# Fitting a nanobody to the helices of FliT

The nanobody studied here covers a helical surface of the flagellar protein FliT from Brockia lithotrophica, where small hydrophobic and aromatic side chains lie among acidic and basic ones. All structures and binding outcomes below are computed predictions, with no experiment behind them.

Target sequence: MRGREGSSDTEEILAAWQKLTEDVRRSLAQDDLSGVLAALEARERWISAYGNTLSRALAEASRISLREKLLAEEEALRSALEDRRRALLAALEELRTRTRAERSYTAQSREEGGFPSGGLVDHKG

Starting nanobody: EVQLVESGGGLVQAGGSLRLSCVASGISISGNRVAWYRQPPGNERDWVATIWDGSTFYADSVKGRFTVSRDNAKNTLYLQMNSLEPEDTATYYCWDRGKKIWGQGTLVTVSS

Computed backbone of the complex, before any changes:
Amino acid sequence: MRGREGSSDTEEILAAWQKLTEDVRRSLAQDDLSGVLAALEARERWISAYGNTLSRALAEASRISLREKLLAEEEALRSALEDRRRALLAALEELRTRTRAERSYTAQSREEGGFPSGGLVDHKG
Amino acid sequence: EVQLVESGGGLVQAGGSLRLSCVASGISISGNRVAWYRQPPGNERDWVATIWDGSTFYADSVKGRFTVSRDNAKNTLYLQMNSLEPEDTATYYCWDRGKKIWGQGTLVTVSS
């Protein structure tokens, strides 16, 4: 007998979390960094409002498989976000290294009048 | 006084469409979590769709067929229902979680 029903509220909370998480994943796959930030902010507001309800829903024994799936998906997302962050930082450091080399070459060319000896120097890490 | 009034229900053939409206008075629905629920005959109320903070969420049973939207200028919540099936037969209610109020409901009957 389907008496008291918190399962409709629970279904809503879980569906919202899954959709908000997919929004982050979609934006990341599209290289839409502003979309990623907006989607993460929406997730944060949801957790602030409904995090306890979400935790209770996922703690139920009938949802162990769902909880494990969602935790695995969250870890994959965190890893993908960290990979993108690292790639961006590496690209910025490459630009800084090239800018430093160009500035140094320009200063030396003005004083010495020589050709640069080569391309971009080693990344300093 | 705070009220939610649903309208737009009726009899429709399977495969058809209806648009439900929920007009709010006494509150602005623009900043609230608002939702559609439905109660099939003889059953308990089930969640259908929610709009919150510009995002929309749907029960699996209606995803891809139903669309929830909000017109803040008219203070109205909408539910566009496409590809209706007999299983969609229910009384449809709007719900404002912030004020914890329900509408009176509007009956949708989908015949085969």
């Amino acid at each position: 007998m389907r008496g008291r029903e918190g399962s409709s509220d629970t279904e809503e909370i879980l569906a919202a979390w899954q959709k908000l998480t997919e929004d982050v994943r979609r934006s990341l796959a599209q290289d839409d960094l502003s979309g990623v930030l907006a989607a993460l902010e929406a997730r944060e507001r949801w957790i602030s409002a409904y995090g306890n309800t979400l935790s209770r829903a996922l703690a139920e024994a009938s949802r162990i498989s769902l909880r494990e799936k969602l935790l695995a998906e969250e870890e994959a997302l965190r890893s993908a976000l960290e990979d993108r962050r690292r790639a961006l930082l590496a690209a910025l450091e490459e630009l800084r290294t090239r800018t430093r080399a160009e500035r140094s070459y320009t200063a030396q060319s003005r004083e010495e009048g020589g050709f640069p000896s080569g391309g971009l120097v080693d990344h300093k890490g | 006084e705070v009220q939610l009034v649903e309208s737009g229900g009726g009899l429709v053939q399977a495969g058809g469409s209806l648009r439900l409206s929920c007009v709010a008075s006494g509150i602005s629905i623009s900043g609230n979590r608002v939702a559609w629920y439905r109660q099939p005959p003889g059953n308990e109320r089930d969640w259908v769709a929610t709009i919150w903070d510009g995002s929309t969420f749907y029960a699996d049973s209606v995803k891809g067929r139903f669309t929830v939207s909000r017109d803040n200028a008219k203070n109205t919540l909408y539910l566009q229902m496409n590809s209706l099936e007999p299983e969609d037969t229910a009384t449809y209610y709007c719900w404002d979680r912030g004020k914890k109020i329900w509408g009176q409901g509007t009956l949708v009957t989908v015949s085969s």

Numbering runs sequentially along each chain rather than by an antibody scheme. Target residues are marked as FliT's, and all others belong to the nanobody, whose binding loops are CDR1, CDR2 and CDR3. Each step is compared with the working design, the best one so far.

## Step 1: T56Q and A59Q

In CDR2, T56 grazes FliT K19 and A59 grazes FliT E11. Can glutamine at both positions be regarded as beneficial for predicted binding?

Result: No, it is detrimental, and the starting design stays. Q56 still only brushes FliT K19, while Q59 has no lasting contact. The longer side chains seem to add nothing, though these contacts do not explain the loss.

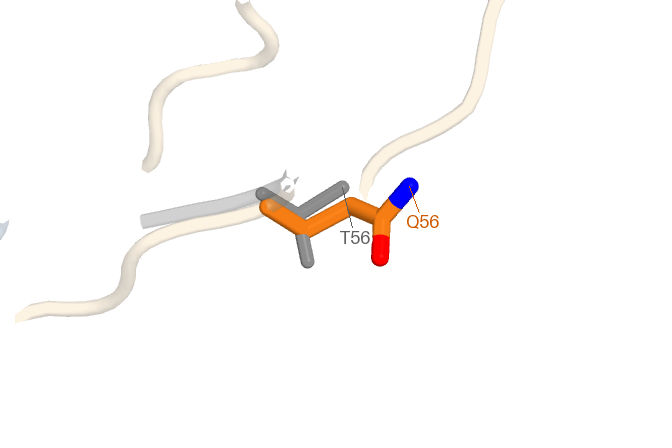
T56Q, with the old side chain gray and the new one orange; FliT residues, blue in close-ups, are too distant to appear. Throughout, dashed lines are the polar contacts of just the one model drawn; the description keeps to bonds found in a majority of the models.

## Step 2: F57Y and Y58L

In CDR2, F57 rests against FliT A16, K19 and L20, while Y58 skims FliT A15. Would you estimate that F57Y with Y58L strengthens, weakens or preserves binding?

Result: Weakens it greatly, by this estimate, so the pair is dropped. The variant cannot be placed reliably on FliT. The added hydroxyl may suit this largely nonpolar patch poorly, or the loop may need the ring at 58.

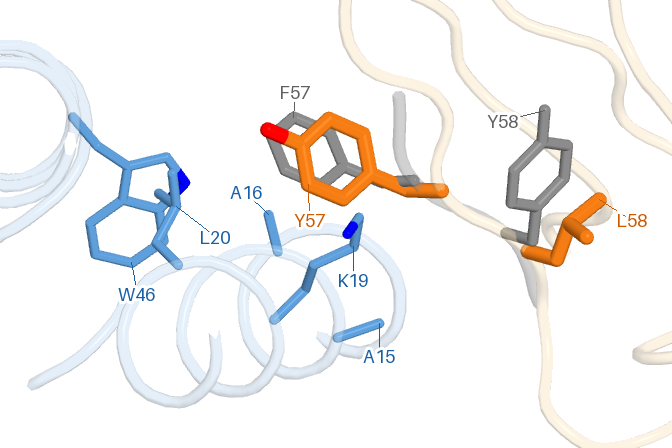
F57Y and Y58L beside FliT A15, A16, K19, L20 and W46.

## Step 3: T56E and F57L

T56 lies at the fringe of FliT K19, and F57 covers FliT A16, K19 and L20. If we make T56E and F57L, do we lose affinity?

Result: Yes, predicted affinity falls, and neither replacement is kept. No dependable binding arrangement emerges. Leucine is hydrophobic but may be a poor substitute for a flat ring, and the new charge could also contribute.

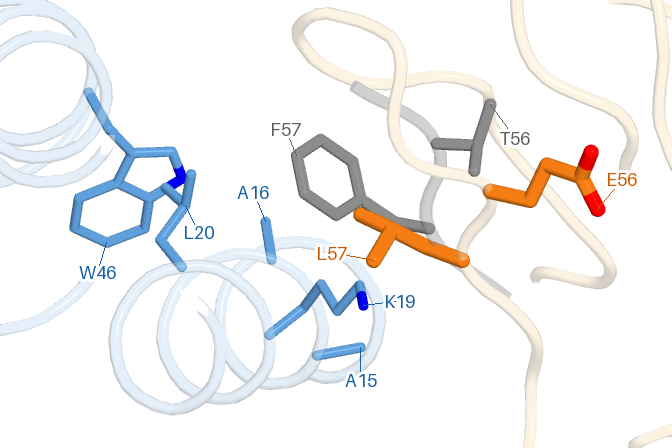
F57L and T56E near FliT A15, A16, K19, L20 and W46.

## Step 4: T50S and D53S

In CDR2, T50 touches and hydrogen bonds to FliT E12, and D53 forms a salt bridge with FliT R45. Can two serines here be considered beneficial for engaging the target?

Result: No, they are predicted to be highly detrimental and are discarded. The variant's position on FliT is uncertain. Serine cannot supply aspartate's charge, so losing the salt bridge is a plausible cause, although T50S may share the blame.

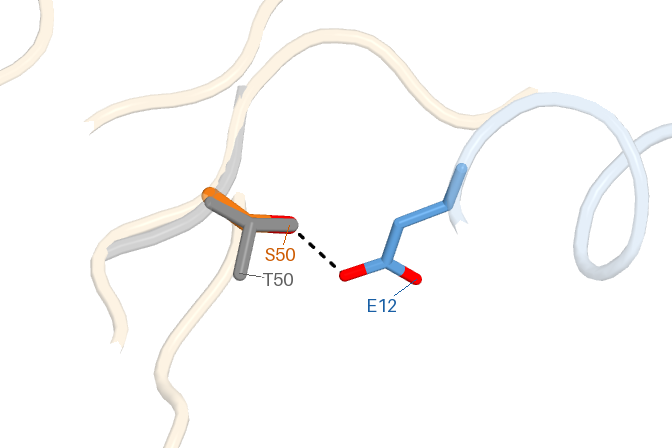
T50S next to FliT E12.

## Step 5: R33W and T50H

R33 in CDR1 pairs with the charge of FliT E12 and leans on FliT Y50, while T50 hydrogen bonds to the same glutamate. What is your best estimate: do R33W and T50H strengthen, weaken or preserve binding?

Result: They weaken it sharply in the prediction, and the working design stands. No trustworthy complex is obtained. Two bulky rings may crowd FliT E12 while depriving it of a positive partner.

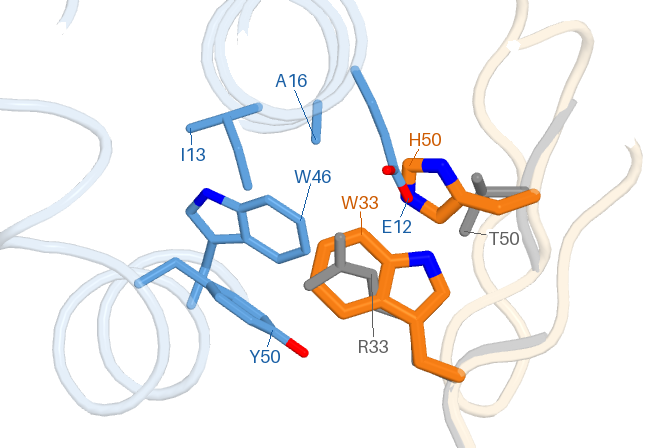
R33W and T50H laid onto the earlier design's pose, with FliT E12, I13, A16, W46 and Y50.

## Step 6: N32D and S55V

N32 in CDR1 has no lasting target contact, and S55 in CDR2 just reaches FliT L20. If we make N32D and S55V, do we lose affinity?

Result: No, we gain predicted affinity, and both enter the working design. V55 settles against FliT L20, while D32 makes no regular contact. F57 trades FliT L20 for FliT E12 and A15, and framework E44 meets FliT R4. Valine's hydrophobic fit against leucine is a likely contributor, though its effect is not isolated.

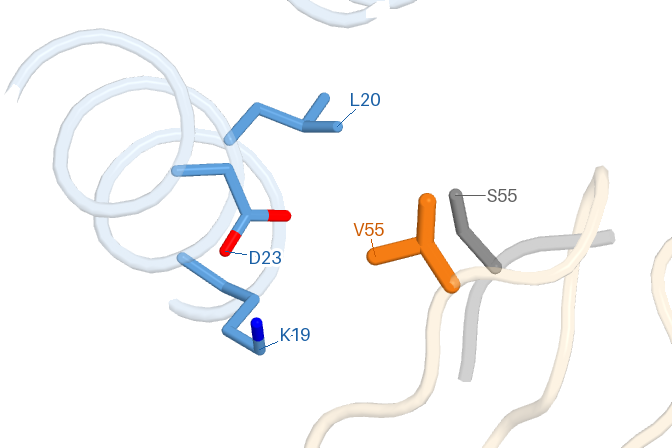
S55V beside FliT K19, L20 and D23.

## Step 7: W52F and R97N

W52 in CDR2 sits among FliT L20, A42, R45 and W46, and R97 in CDR3 forms salt bridges with FliT E5 and D9. Can W52F with R97N be regarded as beneficial?

Result: No, the pair is very detrimental to modelled binding and is set aside. F52 contacts FliT R45, W46 and Y50 but misses FliT L20 and A42. N97 only grazes FliT Y50, and F57 reverses its recent trade. The smaller ring and the lost salt bridges could both matter.

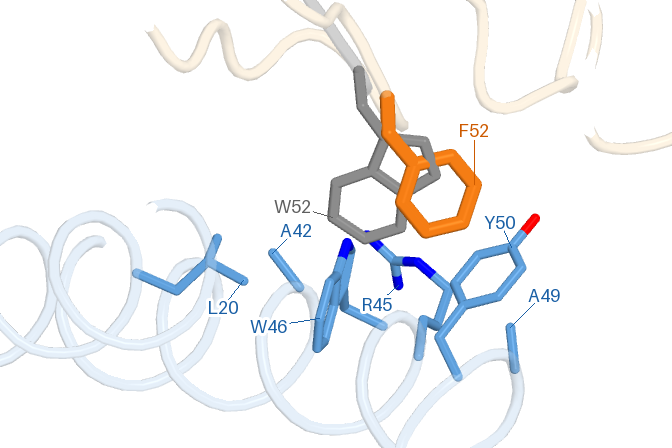
W52F among FliT L20, A42, R45, W46, A49 and Y50.

## Step 8: F57I and Y58R

F57 now spans FliT E12, A15, A16, K19 and W46, while Y58 lightly touches FliT A15. Would you expect F57I with Y58R to strengthen, weaken or preserve binding?

Result: Binding is expected to weaken greatly, so neither is retained. I57 keeps those neighbours except FliT W46, and R58 finds no stable partner. R33 also loses FliT W46, W52 loses FliT R45, and the nanobody's own R45 loses FliT M1. Removing two aromatic rings may loosen the wider interface.

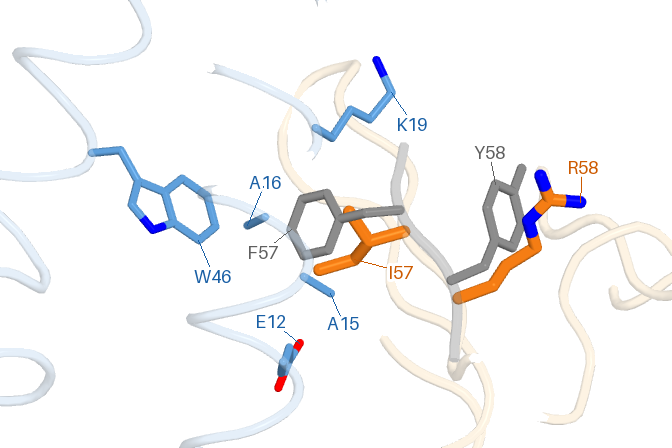
F57I and Y58R with FliT E12, A15, A16, K19 and W46.

## Step 9: R33Y and T50G

R33 makes salt bridges to FliT D9 and E12 and touches FliT W46 and Y50, hydrogen bonding to the latter. T50 hydrogen bonds to FliT E12. If we make R33Y and T50G, do we lose affinity?

Result: No, computed affinity rises, and both are carried forward. Y33 hydrogen bonds to FliT E12 and nestles against FliT E12, I13, W46 and Y50. G50 has no lasting contact, and F57 lets go of FliT E12 and W46. However, R97 adds a salt bridge to FliT E12 and contact with FliT I13, while framework Y37 presses against that glutamate. Glycine may make room for a tyrosine that serves both polar and hydrophobic neighbours.

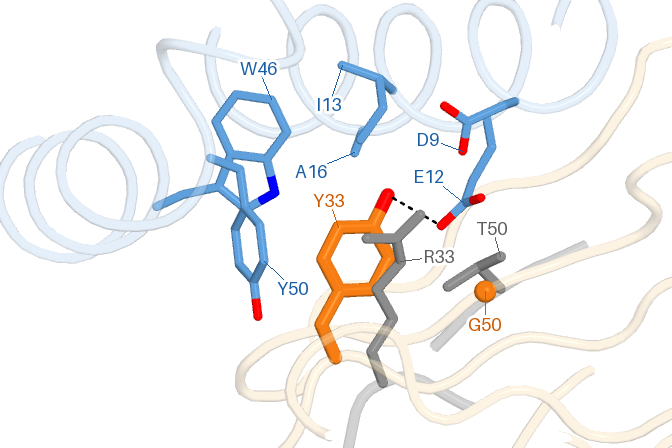
R33Y and T50G beside FliT D9, E12, I13, A16, W46 and Y50.

## Step 10: Y33R and R97Q

Y33 contacts FliT E12, I13, W46 and Y50. R97 pairs with FliT D9 and E12 and lies along FliT I13 and Y50. By your estimate, do Y33R and R97Q strengthen, weaken or preserve binding?

Result: They weaken it severely, by this estimate, and are not adopted. The bound position becomes unreliable. Arginine at 33 apparently cannot make up for losing both the tyrosine and the charge at 97, at least with glycine at 50.

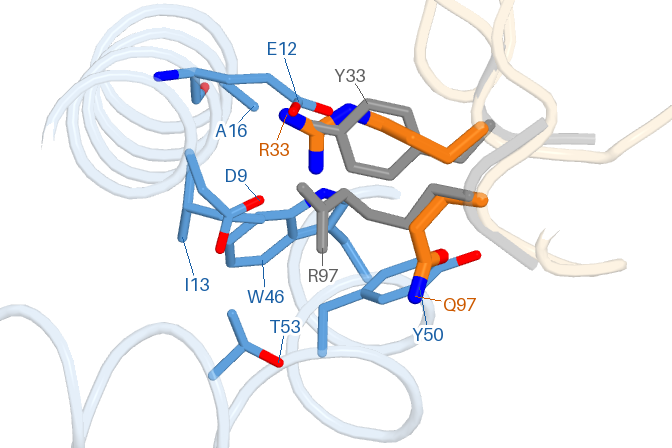
Y33R and R97Q laid onto the earlier design's pose, with FliT residues including D9, E12, I13 and Y50.

## Step 11: I29S and V34L

Neither I29 nor V34, both in CDR1, touches FliT consistently. If we make I29S and V34L, do we lose affinity?

Result: No, we gain it in the prediction, and this becomes the working design. S29 and L34 likewise lack steady contacts, and the only addition is R97 lying against FliT E12. The contacts explain little here, though an indirect effect on loop shape is possible.

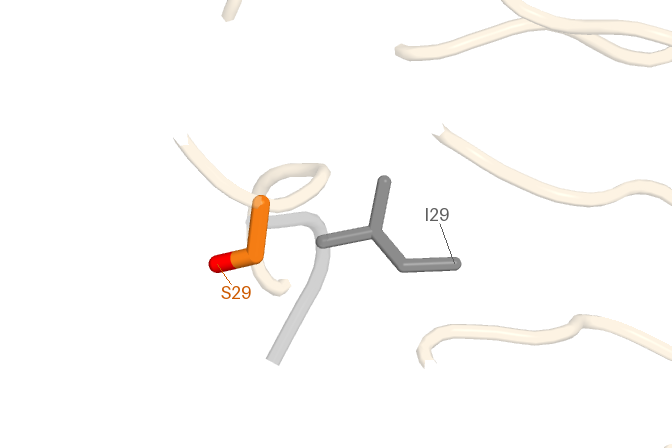
I29S, with the old binder laid onto the new pose and no FliT residue near enough to draw.

## Step 12: W52L and D53Y

W52 fits against FliT L20, A42, R45 and W46, and D53 pairs with FliT R45. Can W52L with D53Y be considered beneficial for engaging FliT?

Result: No, the predicted effect is strongly detrimental, and the pair is dropped. No convincing placement is found. Leucine probably covers less surface than tryptophan, and tyrosine cannot form the salt bridge; either loss could be responsible.

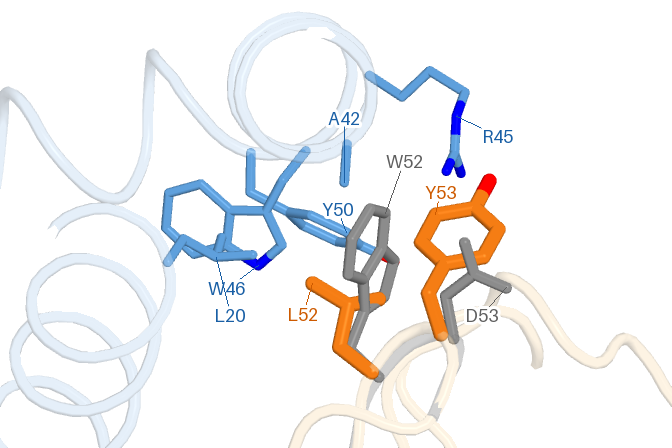
D53Y and W52L laid onto the earlier design's pose, with FliT L20, A42, R45, W46 and Y50.

## Step 13: S30L and V55Y

S30 in CDR1 has no regular target partner, while V55 rests on FliT K19 and L20. Would you estimate that S30L with V55Y strengthens, weakens or preserves binding?

Result: Roughly preserves it, by this estimate, so the working design is unchanged. L30 finds no partner either. Y55 reaches FliT K19, L20, D23 and A42, hydrogen bonding to the aspartate. D32 gains a hydrogen bond to FliT Y50, but R97 fits less closely against FliT E12. Extra contacts need not improve a design.

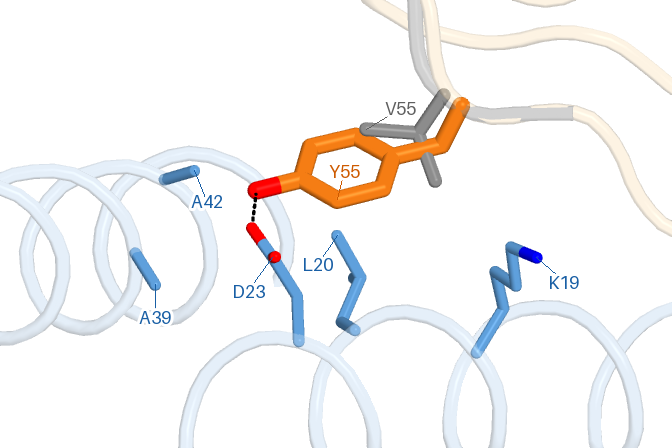
V55Y near FliT K19, L20, D23, A39 and A42.

## Step 14: G50T and V55Y

G50 makes no lasting target contact, and V55 touches FliT K19 and L20. If we make G50T and V55Y, do we lose affinity?

Result: Yes, modelled affinity falls, and neither is kept. T50 regains its hydrogen bond to FliT E12, and Y55 contacts FliT L20 and A42. Y33 loses FliT I13 and W46, while W52 gains FliT Y50 and yields FliT L20 to F57. Since V55Y is tolerated alongside S30L, suspicion falls on threonine, which may disturb the seating of Y33.

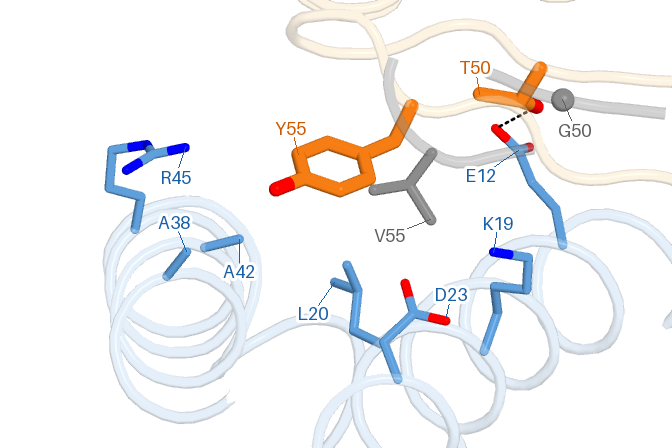
V55Y and G50T with FliT residues including E12, K19, L20, D23 and A42.

## Step 15: Y33F and F57D

Y33 hydrogen bonds to FliT E12 amid FliT I13, W46 and Y50, and F57 covers FliT A15 and A16. Can Y33F with F57D be regarded as beneficial?

Result: No, the pair is highly detrimental to predicted binding and is discarded. The variant cannot be positioned with confidence. Phenylalanine lacks the hydrogen-bonding hydroxyl, and aspartate would bring charge against two alanines, so both are plausible causes.

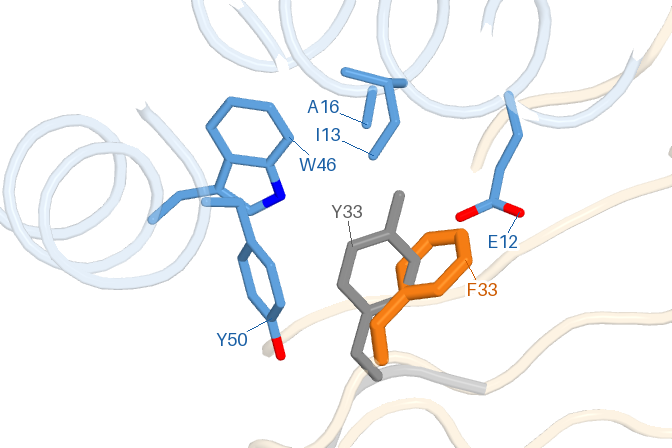
Y33F laid onto the earlier design's pose, with FliT E12, I13, A16, W46 and Y50.

## Step 16: D53N and F57M

D53 pairs with FliT R45, and F57 lies over FliT A15 and A16. Can D53N with F57M be counted as beneficial for engaging the target?

Result: No, the computed effect is very detrimental, and the working design stands. The nanobody sits differently: N53 touches FliT K19 and hydrogen bonds to FliT D23, while M57 meets FliT A42, R45 and W46. The original charge and ring may together help set its orientation.

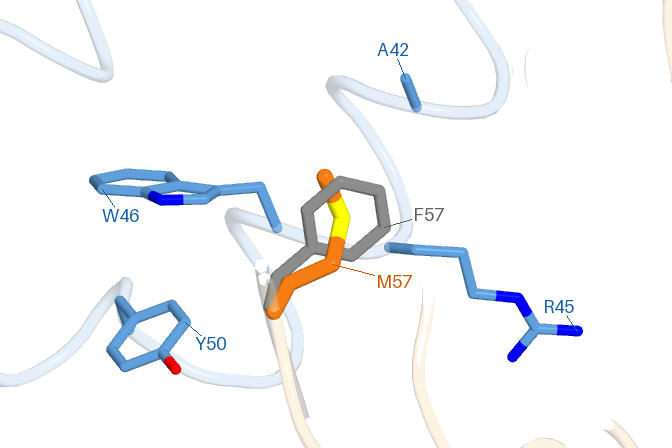
F57M, with the old binder laid onto the new pose, beside FliT A42, R45, W46 and Y50.

## Step 17: F57V and W95N

F57 rests on FliT A15 and A16, and W95 in CDR3 brushes FliT E12. What is your best estimate: do F57V and W95N strengthen, weaken or preserve binding?

Result: They weaken predicted binding greatly and are not retained. V57 touches FliT A15, A16 and K19, while N95 has no stable contact. Y33 loses FliT I13, and R97 sits less snugly against FliT E12. Tryptophan may support these neighbours, or valine may substitute poorly for the ring.

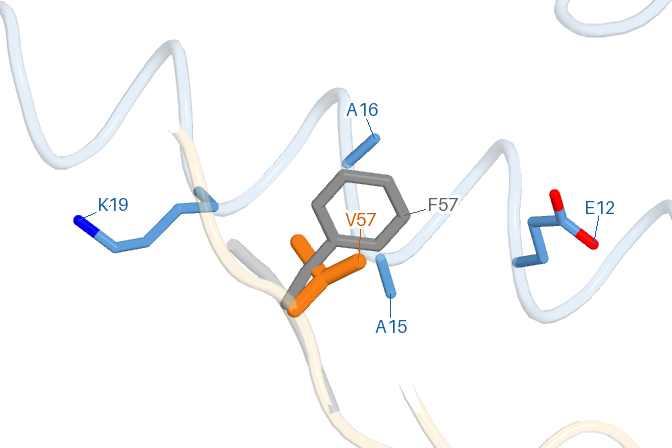
F57V beside FliT E12, A15, A16 and K19.

## The final design

The best design overall is the one from step 11, carrying I29S, N32D, R33Y, V34L, T50G and S55V. It is predicted to be far better than the start, with moderate confidence in its modelled interface.

Final sequence: EVQLVESGGGLVQAGGSLRLSCVASGISSSGDYLAWYRQPPGNERDWVAGIWDGVTFYADSVKGRFTVSRDNAKNTLYLQMNSLEPEDTATYYCWDRGKKIWGQGTLVTVSS

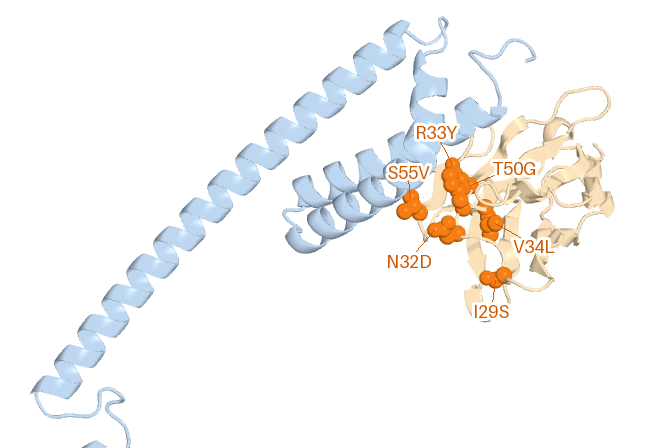
The whole final complex, with FliT pale blue, the nanobody pale orange and side chains that differ from the start as orange spheres.

## What FliT wants from a binder

The predictions favor surrounding FliT E12 with hydrogen bonds from Y33 and Y37 and a positive charge from R97, which also pairs with FliT D9. Tyrosine at 33, accompanied by glycine at 50, additionally covers FliT I13, W46 and Y50.

In CDR2, they favor tryptophan at 52 against FliT L20, A42, R45 and W46, an acid at 53 facing FliT R45, a hydrophobic side chain at 55 on FliT L20, and phenylalanine at 57 over FliT A15 and A16. In the framework, W47 lies along FliT S8, E11, E12 and A15, and D46 pairs with FliT R4, though neither is tested by replacement.

The predictions argue against shrinking W52, neutralizing D53 or R97, enlarging position 50 beside Y33, or replacing F57 even with similar side chains. Because the replacements come in pairs, each of these single-position preferences remains an inference.